User: How does a binder cover a helical patch of greasy side chains while accommodating the lysines and other polar groups around it? The target is Asl3253 from Nostocaceae, and the binder is a 90-residue minibinder.

Target sequence: MLYIYGMGVRTCPCFLAQYKLILISMIKLDQFLKLVGIAPTGGQAKLMIMDGDVKVNGAVETRRGRKLVSSDRVTVAGQVFEVGDVISSSAND

Starting binder: SMEKEMEDILKLVIVRLEDDDEEMRNFVKALFRDMASGLSLKELRMFAKVAKNMLKKVKKEKMSKKKRKKIIKAIEFILSNLYYLIKKNQ

Structure prediction before any mutation:
Amino acid sequence: MLYIYGMGVRTCPCFLAQYKLILISMIKLDQFLKLVGIAPTGGQAKLMIMDGDVKVNGAVETRRGRKLVSSDRVTVAGQVFEVGDVISSSAND
Amino acid sequence: SMEKEMEDILKLVIVRLEDDDEEMRNFVKALFRDMASGLSLKELRMFAKVAKNMLKKVKKEKMSKKKRKKIIKAIEFILSNLYYLIKKNQ
């Protein structure tokens, strides 16, 4: 018996979501900028961060290795990203 | 959607496999293998489809040779693990 609800075959996302949260945890700021498509390379991400173009929780962050948590907010290029929500909001790939 | 979640996970794995720390890269590989071992055959096939689509896109996109090679290597790691499990569970 399938207990998938709605029109469809909608499985519970809890399993994948837990692994996604683990992969997001301890993500570095430069890795995050690559993930969301703001910077095409790690070198570009590092330059943006070191130049002061990036804010974390409203404060300018210049450490490219700043570790992020899911409740953190990153502001860059006129966009605000909540780290825990970021992948679902990405228009890139 | 399930495919979106899988795509998000693939993007995360690709980015995290570029970490300078070897222990972090090994952790990410182990974590992906652990996740994949818990997937149904249907989910494994869907994940492989998403990964293959991403691979096709990367091969056609304009990017540096160095970046393309790294992304392809990461996707090939992902696909090799998925296909192994698919074959094992058939």
């Amino acid at each position: 018996m399938l207990y998938i609800y709605g029109m469809g075959v909608r499985t519970c996302p809890c399993f994948l979501a837990q692994y996604k949260l683990i992969l997001i945890s301890m993500i570095k700021l430069d890795q995050f900028l690559k993930l969301v498509g703001i910077a095409p390379t790690g070198g570009q991400a590092k330059l943006m961060i070191m130049d002061g173009d990036v804010k974390v929780n409203g404060a300018v962050e210049t450490r490219r290795g700043r570790k992020l948590v899911s409740s953190d907010r990153v502001t860059v290029a006129g966009q605000v990203f909540e780290v825990g929500d970021v992948i679902s909001s990405s228009a890139n790939d | 959607s399930m495919e979106k979640e899988m795509e998000d996970i693939l993007k995360l794995v690709i980015v995290r496999l570029e970490d300078d720390d070897e222990e972090m890269r090994n952790f990410v590989k182990a974590l992906f293998r652990d996740m994949a071992s818990g997937l149904s055959l249907k989910e494994l096939r869907m994940f492989a489809k998403v990964a293959k689509n991403m691979l096709k896109k990367v091969k056609k996109e304009k990017m540096s040779k160095k970046k393309r090679k790294k992304i392809i290597k990461a996707i090939e790691f992902i696909l090799s693990n998925l296909y192994y499990l698919i074959k094992k569970n058939q």

Reply: It has to fit nonpolar surfaces together without burying polar groups that lack partners. All structures and binding outcomes here are computed predictions rather than experimental measurements. Each candidate makes substitutions in the working design, the best binder so far, and is compared with it.

User: Would p.Glu7Arg with p.Asp8Tyr be worth keeping?

Reply: Not especially; predicted binding barely changes. In the binder's first helix, position 8 trades its salt bridge with target Lys20 for packing against target Lys20, Ser90 and Ala91 and a hydrogen bond to target Val86's backbone, perhaps an even exchange. Position 7 still only grazes target Asp93. The starting design stays.

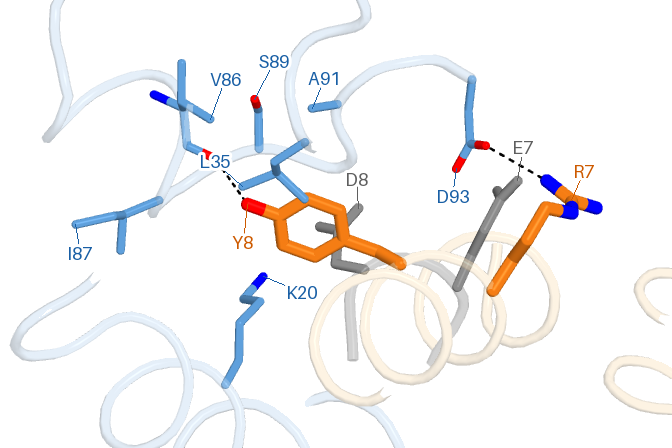
Binder p.Asp8Tyr and p.Glu7Arg near target Lys20, Val86, Ala91 and Asp93, with old side chains gray, new ones orange and target residues blue. These views use one predicted model apiece and draw its polar contacts as dashes; the description keeps to bonds found in a majority of the models.

User: Would p.Leu12Trp with p.Leu31Asp make binding worse or better?

Reply: Far worse, as modelled. Binder Leu12 originally nestles against target Lys20, Leu23, Ile24 and Leu35, while Leu31, in the second helix, meets target Tyr19, Ile22 and Leu23. The candidate cannot be placed reliably, but excess bulk and a buried charge are plausible causes.

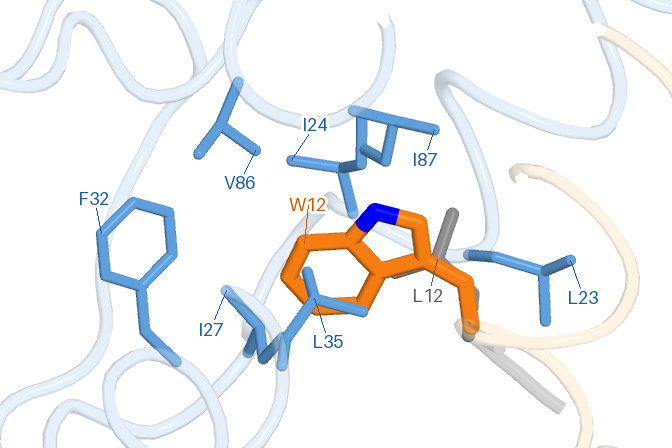
Binder p.Leu12Trp laid onto the earlier pose, near target Leu23, Ile24 and Leu35.

User: Would p.Asp8Ser with p.Val15Ala hurt how the binder sticks?

Reply: Yes, it's predicted to hurt. Binder Ser8 offers target Lys20 a hydrogen bond in place of a salt bridge, and Ala15 loses valine's contact with target Gln31. The binder shifts, and its Glu18 no longer pairs with target Lys34.

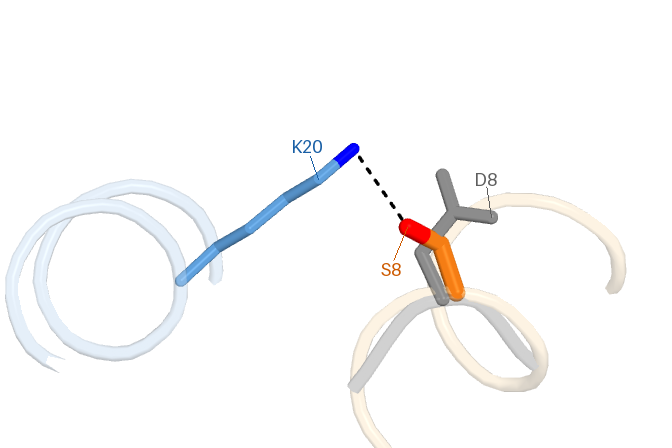
Binder p.Asp8Ser beside target Lys20, with the old binder laid onto the new pose.

User: Briefly, how do p.Asp8Val and p.Glu18Gly change binding?

Reply: They erode predicted binding. Both first-helix positions lose salt bridges, to target Lys20 and Lys34 respectively, though Val8 still touches that first lysine. The binder moves, and its Leu12 leaves target Lys20, Ile24 and Leu35. Glycine may also loosen the helix.

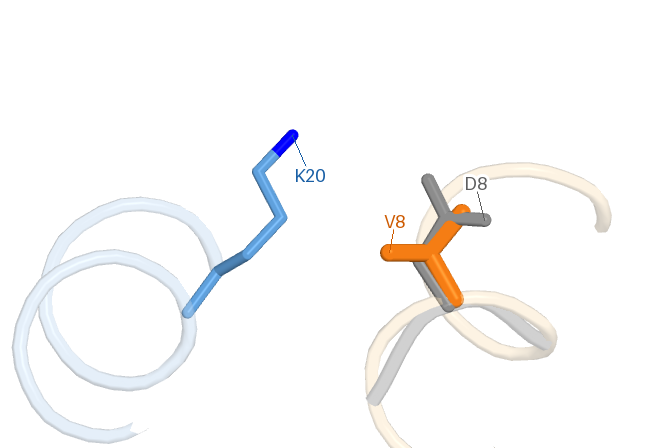
Binder p.Asp8Val beside target Lys20, with the old binder laid onto the new pose.

User: If p.Glu18Ile and p.Leu31Trp were adopted, would they be worth keeping?

Reply: No, predicted binding declines sharply, and no dependable arrangement emerges. Isoleucine cannot form glutamate's salt bridge with target Lys34, and tryptophan may be too large for leucine's place against target Tyr19, Ile22 and Leu23.

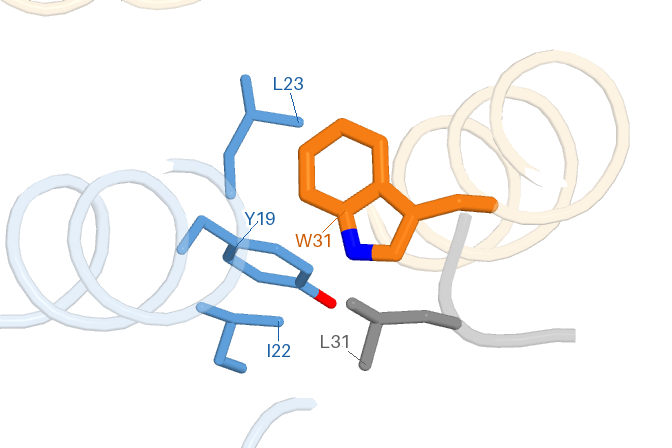
Binder p.Leu31Trp with target Tyr19, Ile22 and Leu23.

User: Would binding be worse or better with p.Lys11His and p.Glu61Asn?

Reply: Worse, by prediction. Binder position 11, in the first helix, loses its contact with target Asp93, while loop position 61 has no stable partner either way. Binder Leu12 also loses some packing and Glu18 its salt bridge, so the damage may be partly indirect.

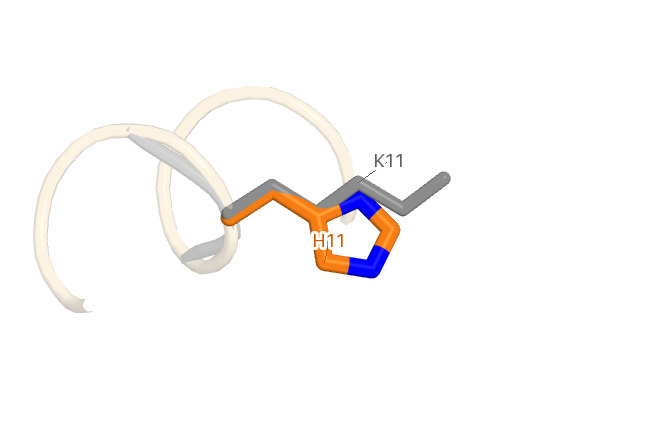
Binder p.Lys11His, with the old binder laid onto the new pose and no target residue close enough to draw.

User: Would p.Val28Leu with p.Glu61Lys hurt binding?

Reply: Yes, it's expected to. Binder position 28, in the second helix, only brushes target Leu23 before and after, and position 61 stays unengaged. Binder Phe27 loses its packing against target Ile22, but the substituted residues' own contacts don't explain the decline.

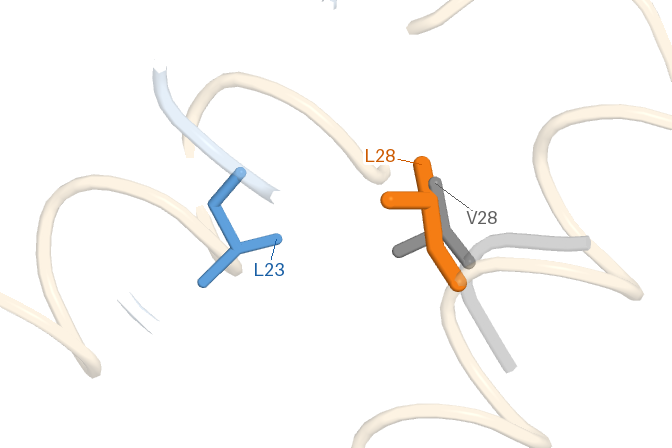
Binder p.Val28Leu beside target Leu23.

User: What do p.Leu31Tyr and p.Gly38Ser do to binding?

Reply: They weaken it in the model. Binder Tyr31 keeps leucine's partners, and position 38 remains marginal. However, binder Asp34 loses its hydrogen bond and packing with target Tyr19, and binder Met35 leaves target Phe15. The larger ring may disturb how the second helix sits.

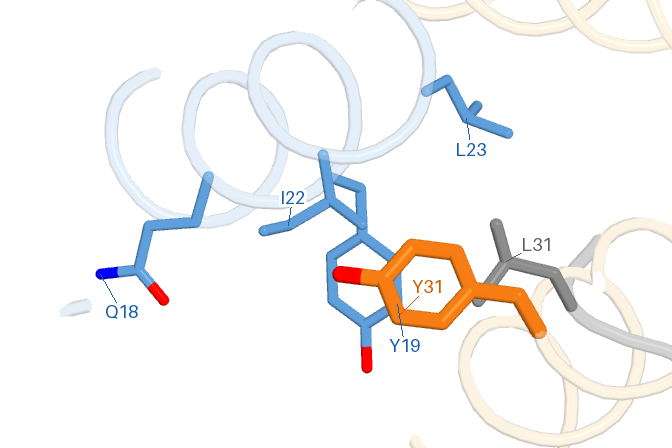
Binder p.Leu31Tyr with target Gln18, Tyr19, Ile22 and Leu23.

User: Are p.Glu7Asp and p.Glu43Asn worth adopting?

Reply: Not especially; computed binding is about the same. Binder Glu7 and third-helix Glu43 only skim target Asp93 and Thr11 respectively, so losing those touches probably costs little.

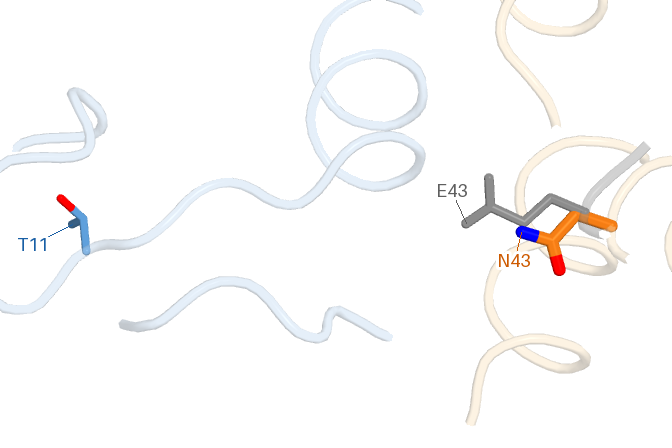
Binder p.Glu43Asn near target Thr11.

User: Hypothetically, would p.Gly38Tyr with p.Lys67Tyr make binding worse or better?

Reply: Neither, as predicted. Binder Tyr38 gains packing against target Phe15, but fourth-helix position 67 loses its hydrogen bond to target Pro40's backbone, and binder Met6 and Asp34 lose packing. Gains and losses may cancel.

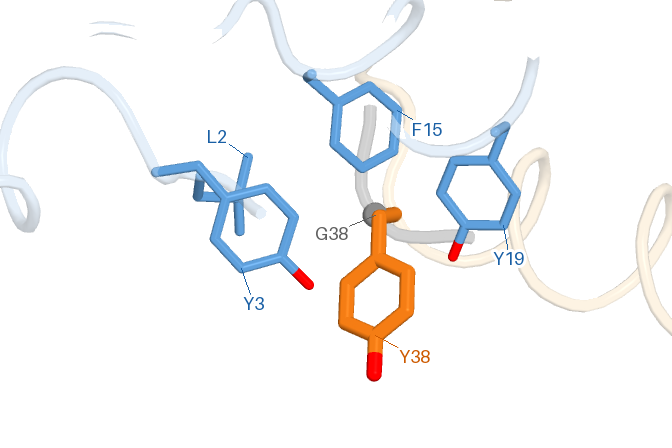
Binder p.Gly38Tyr with target Leu2, Tyr3, Phe15 and Tyr19.

User: Would p.Met6Thr with p.Glu18Gly hurt the binder's grip?

Reply: Yes, a weaker grip is predicted. In the first helix, the shorter Thr6 lacks methionine's contact with target Leu16, and Gly18 gives up the salt bridge to target Lys34. The binder shifts, perhaps because both ends of that helix lose support. The working design is still the starting one.

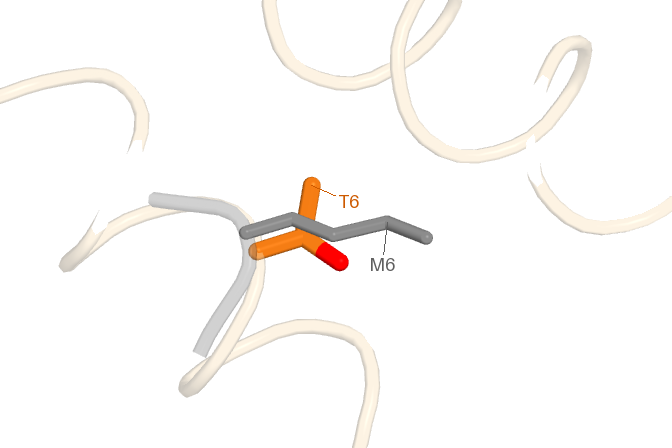
Binder p.Met6Thr, with the old binder laid onto the new pose and no target residue close enough to draw.

User: How do p.Asp8Met and p.Arg16Tyr change binding?

Reply: They boost predicted binding, and this candidate becomes the working design. Binder Arg16 hydrogen-bonds to the target backbone at Leu23 and Ser25 and touches target Ile27. Tyr16 instead bonds to that backbone at Leu23 and Ile27 and lies against target Leu23, Met26, Ile27 and Gln31. Binder Met8 swaps the salt bridge with target Lys20 for packing against target Ile87 and Ser90. Broader nonpolar contact may explain the gain, though neither substitution is tested alone.

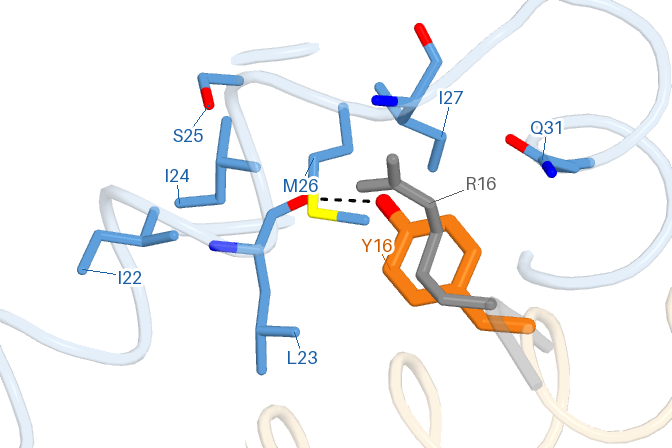
Binder p.Arg16Tyr with target Leu23, Ser25, Met26, Ile27 and Gln31.

User: Would p.Leu12Gln with p.Val28Ile be worth keeping?

Reply: No, modelled binding declines. Binder Gln12 still meets target Leu23 and Leu35 and adds a hydrogen bond to target Ile24's backbone, which may not repay burying a polar amide. Position 28 stays peripheral, while binder Leu31 loses contact with target Ile22.

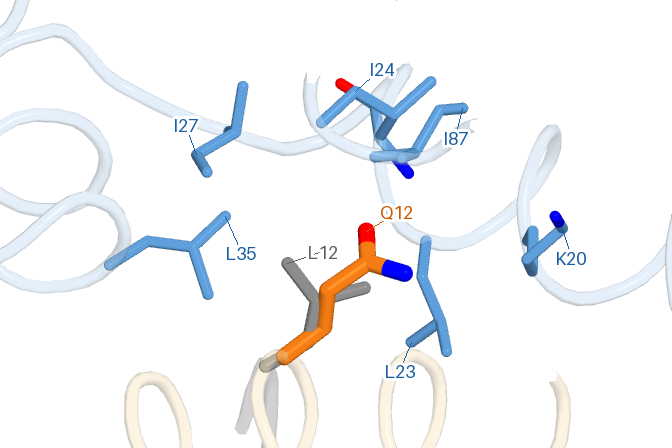
Binder p.Leu12Gln among target Leu23, Ile24 and Leu35.

User: Would p.Val15Glu with p.Leu31Arg leave binding worse or better?

Reply: Far worse, in the prediction. Binder Glu15 gains a salt bridge to target Lys34 but lacks valine's contact with target Leu35. Arg31 retains only target Ile22 of leucine's partners, and the binder shifts. A charge probably suits that nonpolar patch poorly.

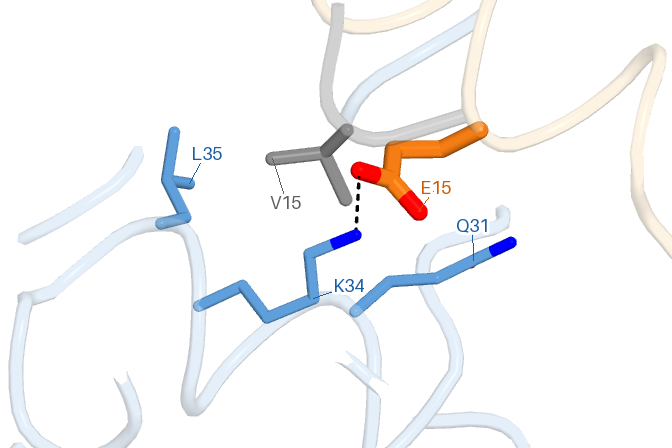
Binder p.Val15Glu with target Gln31, Lys34 and Leu35.

User: Would p.Leu12Pro with p.Met24Ala hurt binding?

Reply: Yes, it's predicted to hurt badly. Binder position 12 loses target Leu35, and second-helix position 24 loses target Met26. Proline lacks the backbone NH that a helix relies on, and distortion could explain why binder Tyr16 also lets go of target Leu23.

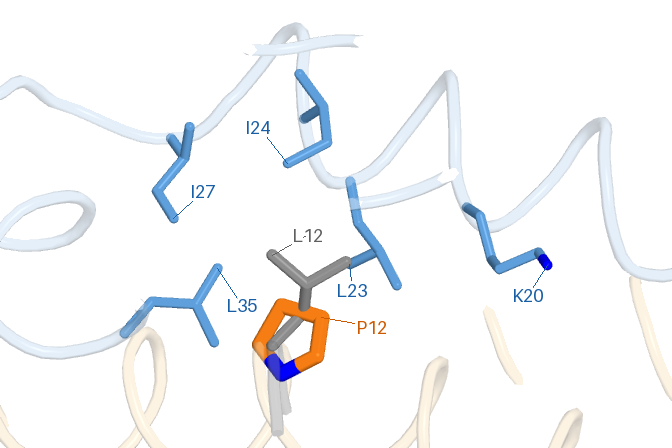
Binder p.Leu12Pro among target Leu23, Ile24 and Leu35.

User: What do p.Tyr16Arg and p.Leu31Asn do?

Reply: They severely erode predicted binding, leaving the binder's placement uncertain. Restoring arginine removes the ring that lies against target Leu23 and Met26, while asparagine offers a polar amide where leucine meets target Tyr19, Ile22 and Leu23. Both may contribute.

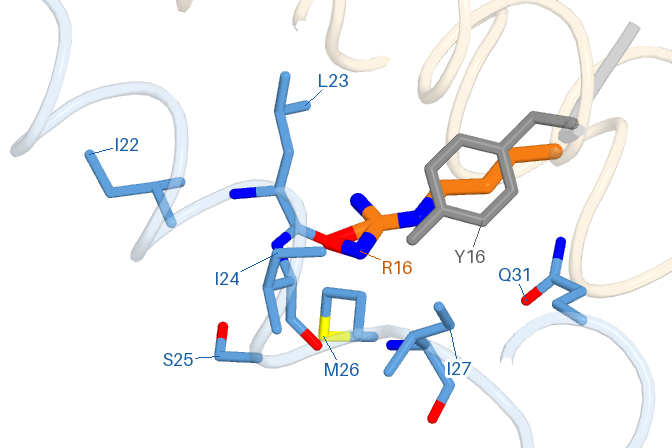
Binder p.Tyr16Arg with target Leu23, Met26, Ile27 and Gln31.

User: If p.Asp34Gly and p.Phe47Thr were adopted, would they be worth keeping?

Reply: Yes, predicted binding improves, and both are kept. Binder Gly34 gives up aspartate's hydrogen bond to target Tyr19, and third-helix Thr47 only grazes target Cys12 and Leu16, where phenylalanine packs against the latter. Yet target Tyr19 now bonds to binder Val28's backbone and touches binder Ile9. Smaller side chains may let the surfaces settle differently, though neither substitution can take sole credit.

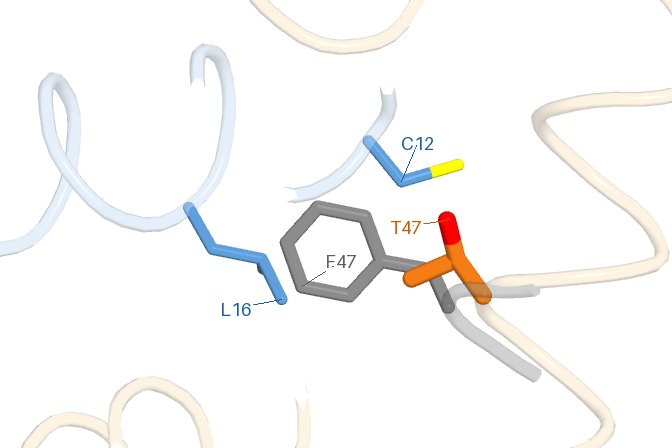
Binder p.Phe47Thr near target Cys12 and Leu16, with the old binder laid onto the new pose.

User: Which design comes out best overall?

Reply: The one carrying p.Asp8Met, p.Arg16Tyr, p.Asp34Gly and p.Phe47Thr. It is predicted to bind far better than the start, with a confidently modelled interface.

Final binder: SMEKEMEMILKLVIVYLEDDDEEMRNFVKALFRGMASGLSLKELRMTAKVAKNMLKKVKKEKMSKKKRKKIIKAIEFILSNLYYLIKKNQ

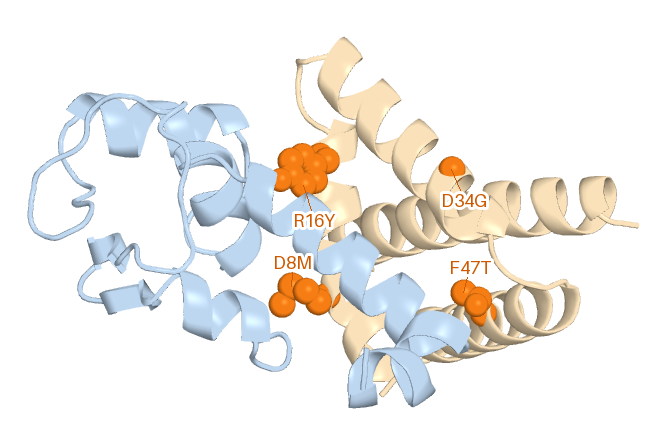
The final complex, with the target pale blue, the binder pale orange and side chains that differ from the start as orange spheres.

User: What does this target want from a binder?

Reply: The predictions favor a nonpolar core with polar contacts at its edge. Binder Leu12 covers target Leu23, Ile24 and Leu35, and binder Leu31 meets target Tyr19 and Ile22. Binder Tyr16 combines ring packing with hydrogen bonds to the target backbone. Binder Met6 and Ile9 cover target Leu16, while binder Val15, Met24 and Met35 reach target Leu35, Met26 and Phe15 respectively. At the edge, binder Glu5 and Glu18 pair with target Lys20 and Lys34. Methionine at binder position 8 and small residues at 34 and 47 belong to the favored combination.

Because substitutions come in pairs, individual lessons remain inferences. Still, the predictions argue against aromatic or polar replacements for binder Leu12 and Leu31, a charge at 31, proline at 12, and removing the acid at 18.